Side-chain swaps in an antibody against a HicB antitoxin

The target is a bacterial HicB family antitoxin from a type II toxin-antitoxin system.

Target sequence: MSRSHRVTAQERTYAVLLQPEPEGGFTVTCPSLPGLVTYGATLEEARAMAAEAIACYLESLRKDGEPLPESDPATSPITERISVDLQPA

Starting antibody Fv, numbered sequentially along each chain: VH: QVQLVQSGAEVKKPGSSVKVSCKASGGSFDDSAISWVRQAPGQGLEYLGYIYVPQGQTRYNQKFKGRVTITADKSTSTAYMELSSLRSEDTAVYYCARAEYIFGLLIFLVYWGQGTMVTVSS VL: DVVMTQSPLSLPVTLGQPASISCRSSQSLSPSLLSLNLYWFQQRPGQSPRRLIYKVSNRFSGVPDRFSGSGSGTDFTLKISRVEAEDVGVYYCMQTLFGRPTFGQGTKLEIK

The two are predicted to dock like this:
Amino acid sequence: MSRSHRVTAQERTYAVLLQPEPEGGFTVTCPSLPGLVTYGATLEEARAMAAEAIACYLESLRKDGEPLPESDPATSPITERISVDLQPA
Amino acid sequence: QVQLVQSGAEVKKPGSSVKVSCKASGGSFDDSAISWVRQAPGQGLEYLGYIYVPQGQTRYNQKFKGRVTITADKSTSTAYMELSSLRSEDTAVYYCARAEYIFGLLIFLVYWGQGTMVTVSS
Amino acid sequence: DVVMTQSPLSLPVTLGQPASISCRSSQSLSPSLLSLNLYWFQQRPGQSPRRLIYKVSNRFSGVPDRFSGSGSGTDFTLKISRVEAEDVGVYYCMQTLFGRPTFGQGTKLEIK
């Protein structure tokens, strides 16, 4: 019987971006895990789907023998929408 | 406008290595992913892997694990793909391609290089 | 790895007629996990591949509206409503689930 193994019991934390969709729900992306995208119909579901997608992504990296990205810093980027008027050419 | 210019054609012997370069201009190299895709004559597209430039994170097709290395040099905006232990079945056109953010999503393979023919023959 | 299987592999079409290309995945691409990571590419004879569709159904800028994508789960479709001579080439689907991209084997579209 092999022993219980806690080799990689490291908590990893990544910032996600939740984009509300016109049709409803949220598209979730994770800049530190390039190509990760998921969806939830509610904010609660989107968070759950993000957690699942992140875990699967990290497991895929681990199985490939790739290093896991460092956790994102506690300070998160601020995303803003800024409007400008372009001068006619 | 984004341009990806690859190094010229190579003729190699089995067992050797090849290193193909991909110089990016007209866009943000430092914030994106550079992918490598190959196409053997008369065959389909085959993904080799990519490098996510901001963190240097690589992902490789496991078929090529141990033979392929993808790197990036931010100072010259150039990505490299090196394939070692070449075999005749590695004869192919090798493409680089750059991702782009579209509405906050990192979208792969948006801009393509012209391709580099690598011929492996004895 | 997720295997993407295209059908048909060869598709002769009469000019002006519709065309439909299927792409199926070996793993379910549920709406919450993967239907957002499905791409289509076109490669005209003698050219580099070019982007057509991302996120199942979104056309890239400059792609004519006669191209449309749809699907969910394991089944995805690229449609061309009216085939034009310039549409000759090979079409590839691609998935990027968990950052591990794989292509379908390609569908060669020809004018008969």

All structures and binding outcomes here are computational estimates, and none has been measured.

The first candidate combines VH Q55->M and VH Q57->M, and it is predicted to bind better than the start. In CDR-H2, VH Q55 hydrogen-bonds to target S32, and VH Q57 to the backbone of target P67. The methionines trade these bonds for packing: VH M55 against target S32 and P69, and VH M57 against target P34, Y57 and L61. Flexible nonpolar side chains seem to suit this largely hydrophobic patch. This design becomes the incumbent, the best so far and the base for further swaps.

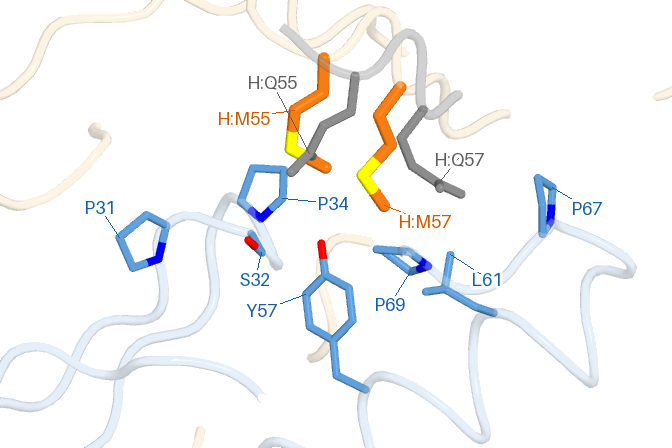
VH Q55->M and VH Q57->M near target S32, P34, Y57 and P69, with old side chains gray, new ones orange and target residues blue. Only one of the repeated predictions is pictured each time, with dashes for its possible hydrogen bonds; a bond that most other predictions lack is treated as absent in the text.

VL N37->Q with VL G99->Q is disfavored by the calculation. VL position 37 only grazes target G35 and V37 either way. VL G99 skims target Y57, whereas glutamine packs against target G35 and Y57 and hydrogen-bonds to the G35 backbone. Meanwhile, VH M55 loses target P69, so the added bulk may disturb the fit elsewhere.

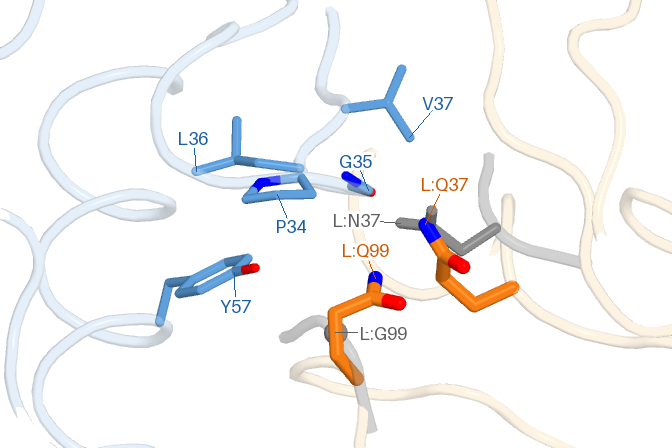
VL N37->Q and VL G99->Q beside target G35, V37 and Y57.

Pairing VH M57->V with VH G104->Y is predicted to weaken binding greatly. In CDR-H3, the tyrosine replaces a marginal contact at target T29 with packing against target Q19 and T27 and a hydrogen bond to E21. The valine, apparently too short, loses the hydrophobic patch, and VH M55 again leaves target P69. These losses probably outweigh the gains.

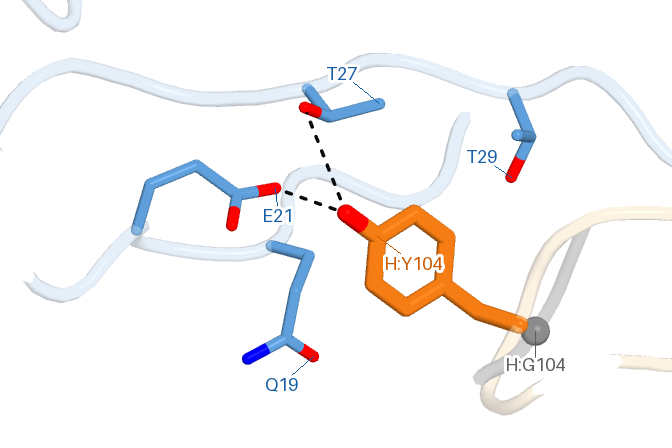
VH G104->Y with target Q19, E21, T27 and T29.

VH R59->H with VL S30->R is predicted to be highly damaging. VH R59 hydrogen-bonds to target S60, lies against L61 and forms a salt bridge with D64, while VL S30 has no consistent contact. The variant cannot be placed reliably, but the shorter, mostly neutral histidine seems unlikely to do the arginine's work.

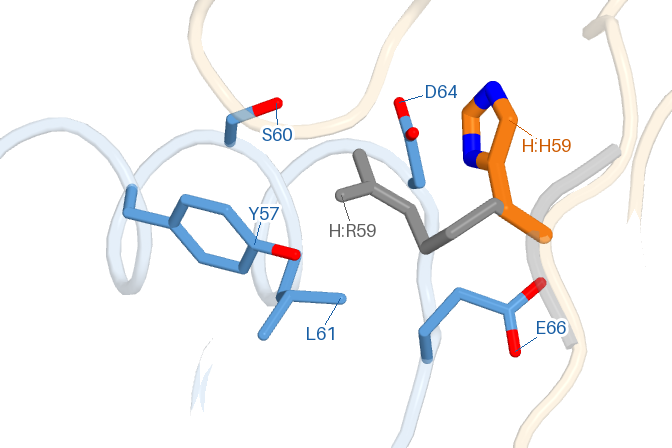
VH R59->H laid onto the incumbent's pose, near target S60, L61 and D64.

The next candidate, VH M57->R with VL F98->M, is inferior by the score. The arginine leaves target P34, Y57 and L61 to hydrogen-bond to the target P67 backbone and rest on P69. In CDR-L3, VL M98 keeps target C56 but exchanges target Y57 for S60. Both swaps give up target Y57, a plausible cost.

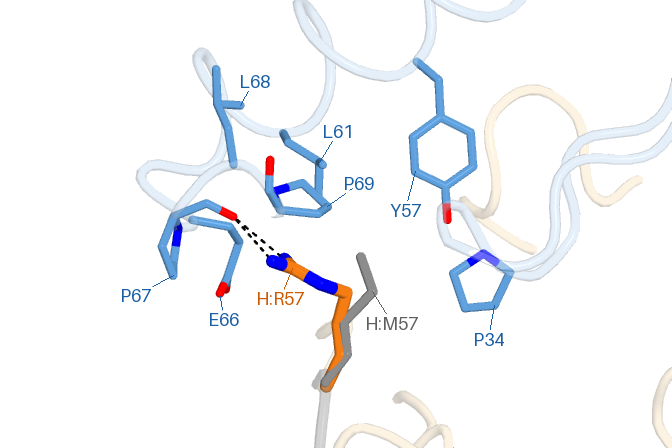
VH M57->R among target P34, Y57, L61, P67 and P69.

A candidate with VH M55->Q and VL G99->V is predicted to bind worse. The glutamine only brushes the target, losing methionine's packing against S32 and P69. The valine adds packing against target G35 and Y57. Either the lost packing or the replacement of a flexible glycine could be responsible.

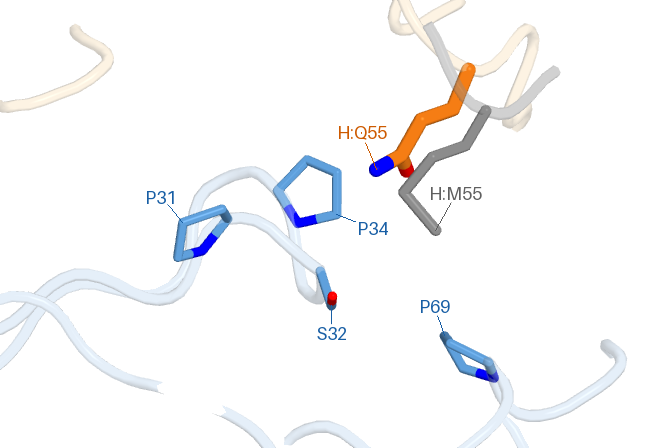
VH M55->Q near target P31, S32, P34 and P69.

VL L33->S with VL N37->Q is predicted to be tolerated, with little net change. Both CDR-L1 positions start with faint contacts. VL S33 packs against target T38 and Y39 and hydrogen-bonds to T38 and the Y39 backbone, while VL Q37 bonds to the target G35 backbone and rests on V37. These bonds may only repay the cost of shedding water. The incumbent stays.

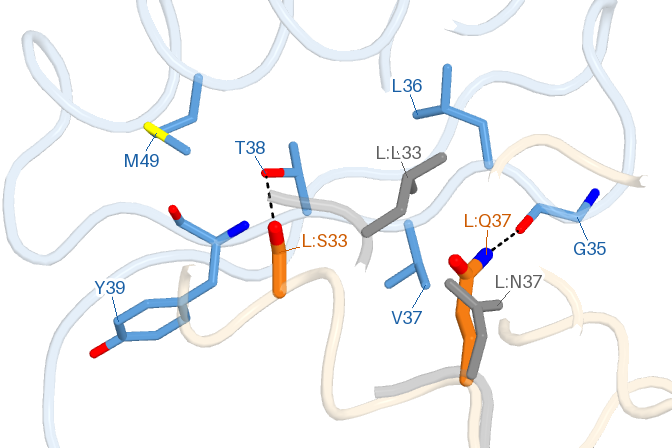
VL L33->S and VL N37->Q near target G35, V37, T38 and Y39, with the old binder laid onto the new pose.

Combining VL S30->N and VL L33->M is favored by the calculation. VL N30 lightly touches target T38 and M49, where serine has no steady partner. VL M33 settles against target T38 and A53, which leucine only skims, so its longer reach may help. This candidate becomes the incumbent.

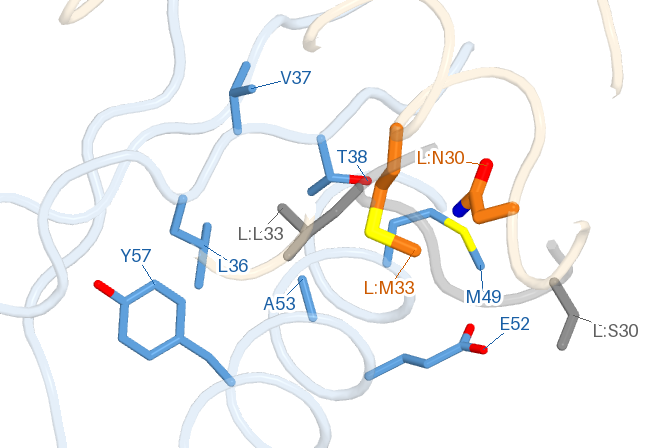
VL S30->N and VL L33->M with target T38, M49 and A53.

VL N37->S with VL F98->Q is predicted to weaken binding. The serine retains only a faint contact with target V37. The glutamine keeps target C56 and Y57 and adds S60, so contacts alone do not explain the decline. An amide may suit this surface less than an aromatic ring.

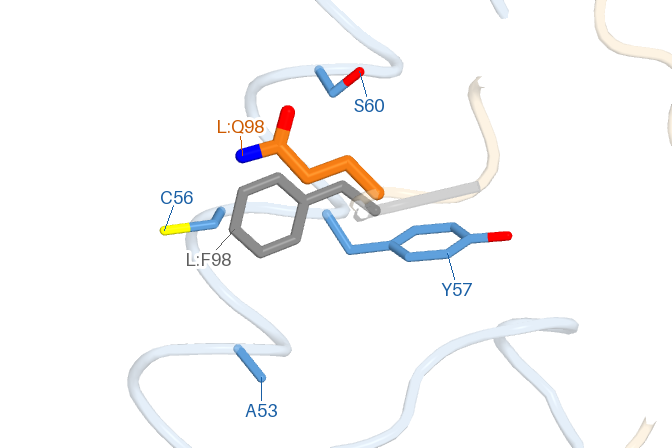
VL F98->Q beside target C56, Y57 and S60.

Together, VH M57->Q and VL N30->S give a candidate inferior by the score. VL position 30 stays peripheral, but VH Q57 merely grazes target S32, P34 and P69. Losing methionine's packing against target P34, Y57 and L61 is the likelier cause.

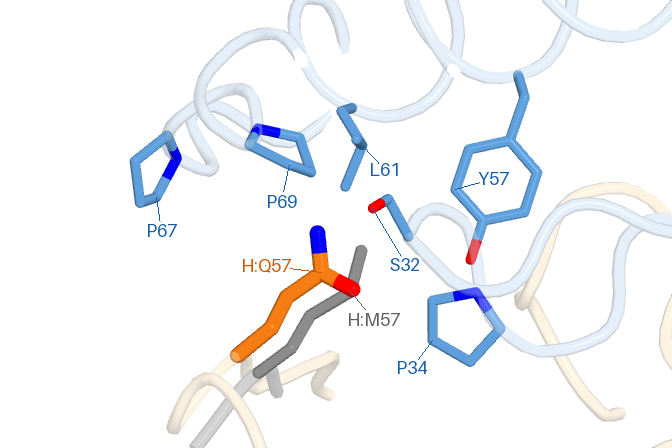
VH M57->Q near target P34, Y57, L61 and P69.

VH Y50->W with VH L105->Q is predicted to strengthen binding. VH Y50 only brushes target P34 and Y57 in the incumbent, whereas the larger tryptophan packs against P34. VH position 105 rests on target V37 either way. Aromatic packing against proline may explain the gain, though neither swap is tested alone. Both enter the incumbent.

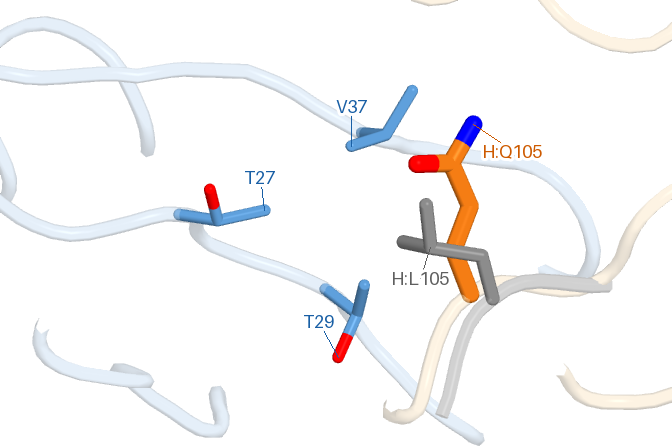
VH L105->Q with target T27, T29 and V37.

With VH Y52->M and VL N30->Y, the score is essentially unchanged. VH M52 preserves packing against target P34, and VL Y30 turns a glancing contact at target E52 into packing against E52 and C56. Target P69 passes from VH M55 to VH M57. The pair brings no clear benefit, and the incumbent stays.

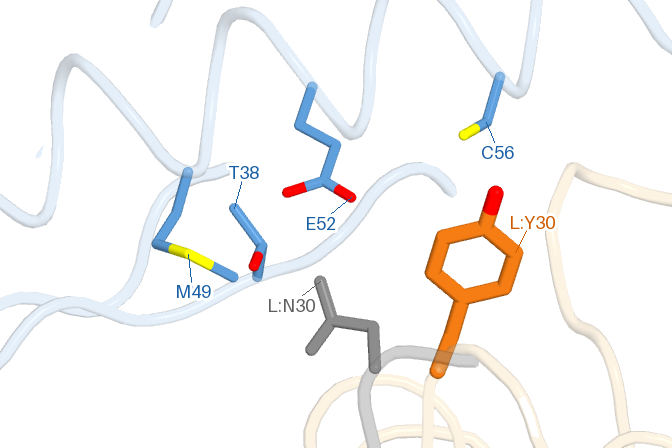
VL N30->Y near target M49, E52 and C56.

VH R59->V with VL R100->H is strongly disfavored by the calculation. Both arginines form salt bridges with target D64 in the incumbent. No reliable pose emerges without them, plausibly because that acid loses its charged partners.

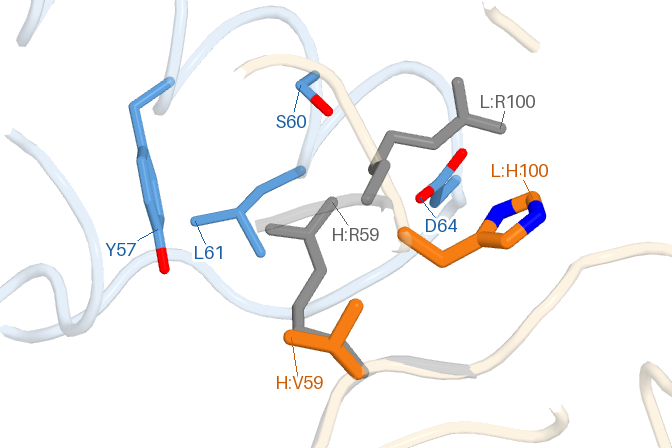
VH R59->V and VL R100->H laid onto the incumbent's pose, near target S60, L61 and D64.

The candidate carrying VL G99->R and VL R100->D is predicted to bind far worse. The pose is uncertain, but aspartate could repel target D64 where arginine attracts it, and a bulky replacement for glycine could crowd target Y57.

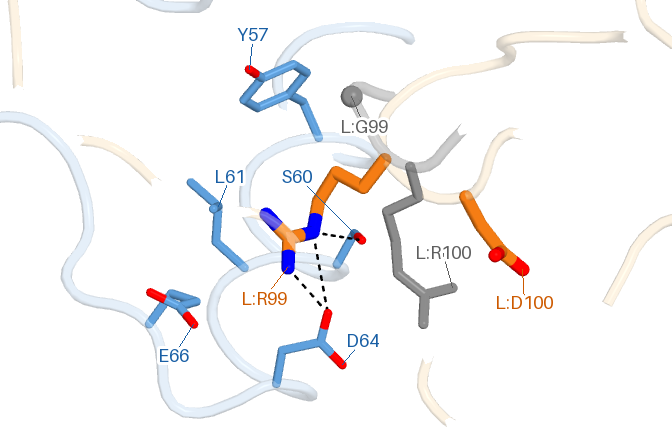
VL G99->R and VL R100->D with target Y57, D64 and E66.

VH L106->Q with VL R100->Y is predicted to be severely damaging. Neither new residue holds a steady contact, so leucine's packing against target P34 and G35 disappears along with the VL salt bridge to target D64. VH M57 loses target Y57 and takes target P69 from VH M55, while VL F98 gains target S60. Either swap could drive the decline.

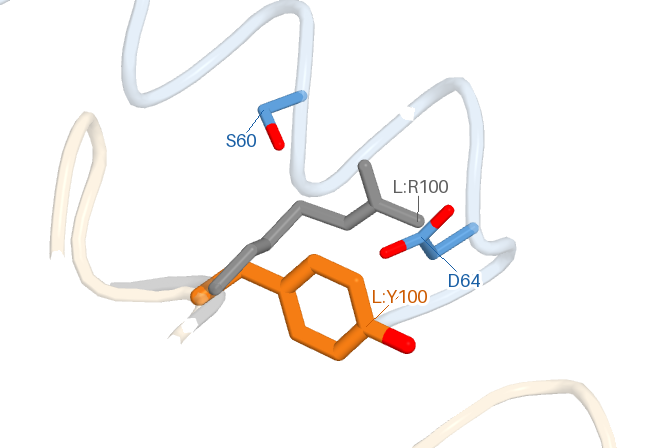
VL R100->Y beside target S60 and D64.

The best design carries VH Y50->W, Q55->M, Q57->M and L105->Q with VL S30->N and L33->M. It is predicted to bind far better than the start, with a confidently modelled interface.

Final sequence: VH: QVQLVQSGAEVKKPGSSVKVSCKASGGSFDDSAISWVRQAPGQGLEYLGWIYVPMGMTRYNQKFKGRVTITADKSTSTAYMELSSLRSEDTAVYYCARAEYIFGQLIFLVYWGQGTMVTVSS VL: DVVMTQSPLSLPVTLGQPASISCRSSQSLNPSMLSLNLYWFQQRPGQSPRRLIYKVSNRFSGVPDRFSGSGSGTDFTLKISRVEAEDVGVYYCMQTLFGRPTFGQGTKLEIK

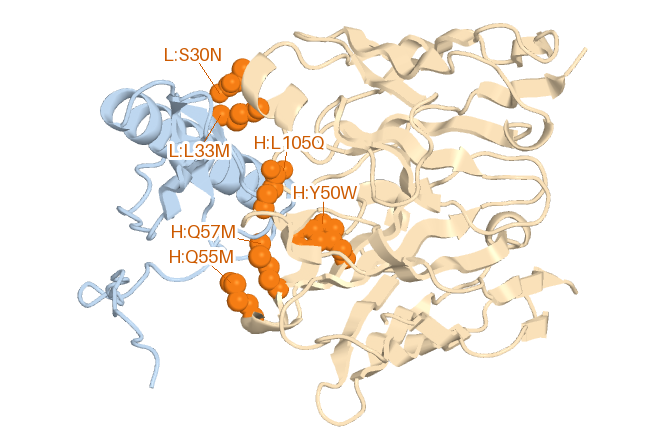
The whole final complex, with the target pale blue, the binder pale orange and side chains that differ from the start as orange spheres.

The predictions favor nonpolar coverage of target P34, Y57, L61 and P69, with methionines at VH 55 and 57, tryptophan at VH 50, tyrosine or methionine at VH 52 and leucine at VH 106. They also favor VL M33 against target T38 and A53, aromatic VL F98 against target C56 and Y57, and arginines at VH 59 and VL 100 facing target D64. Because the swaps come in pairs, these individual preferences are inferences. The calculations argue against replacing those arginines, making VH 57 short or polar, or enlarging VL G99, and extra hydrogen bonds alone promise no predicted gain.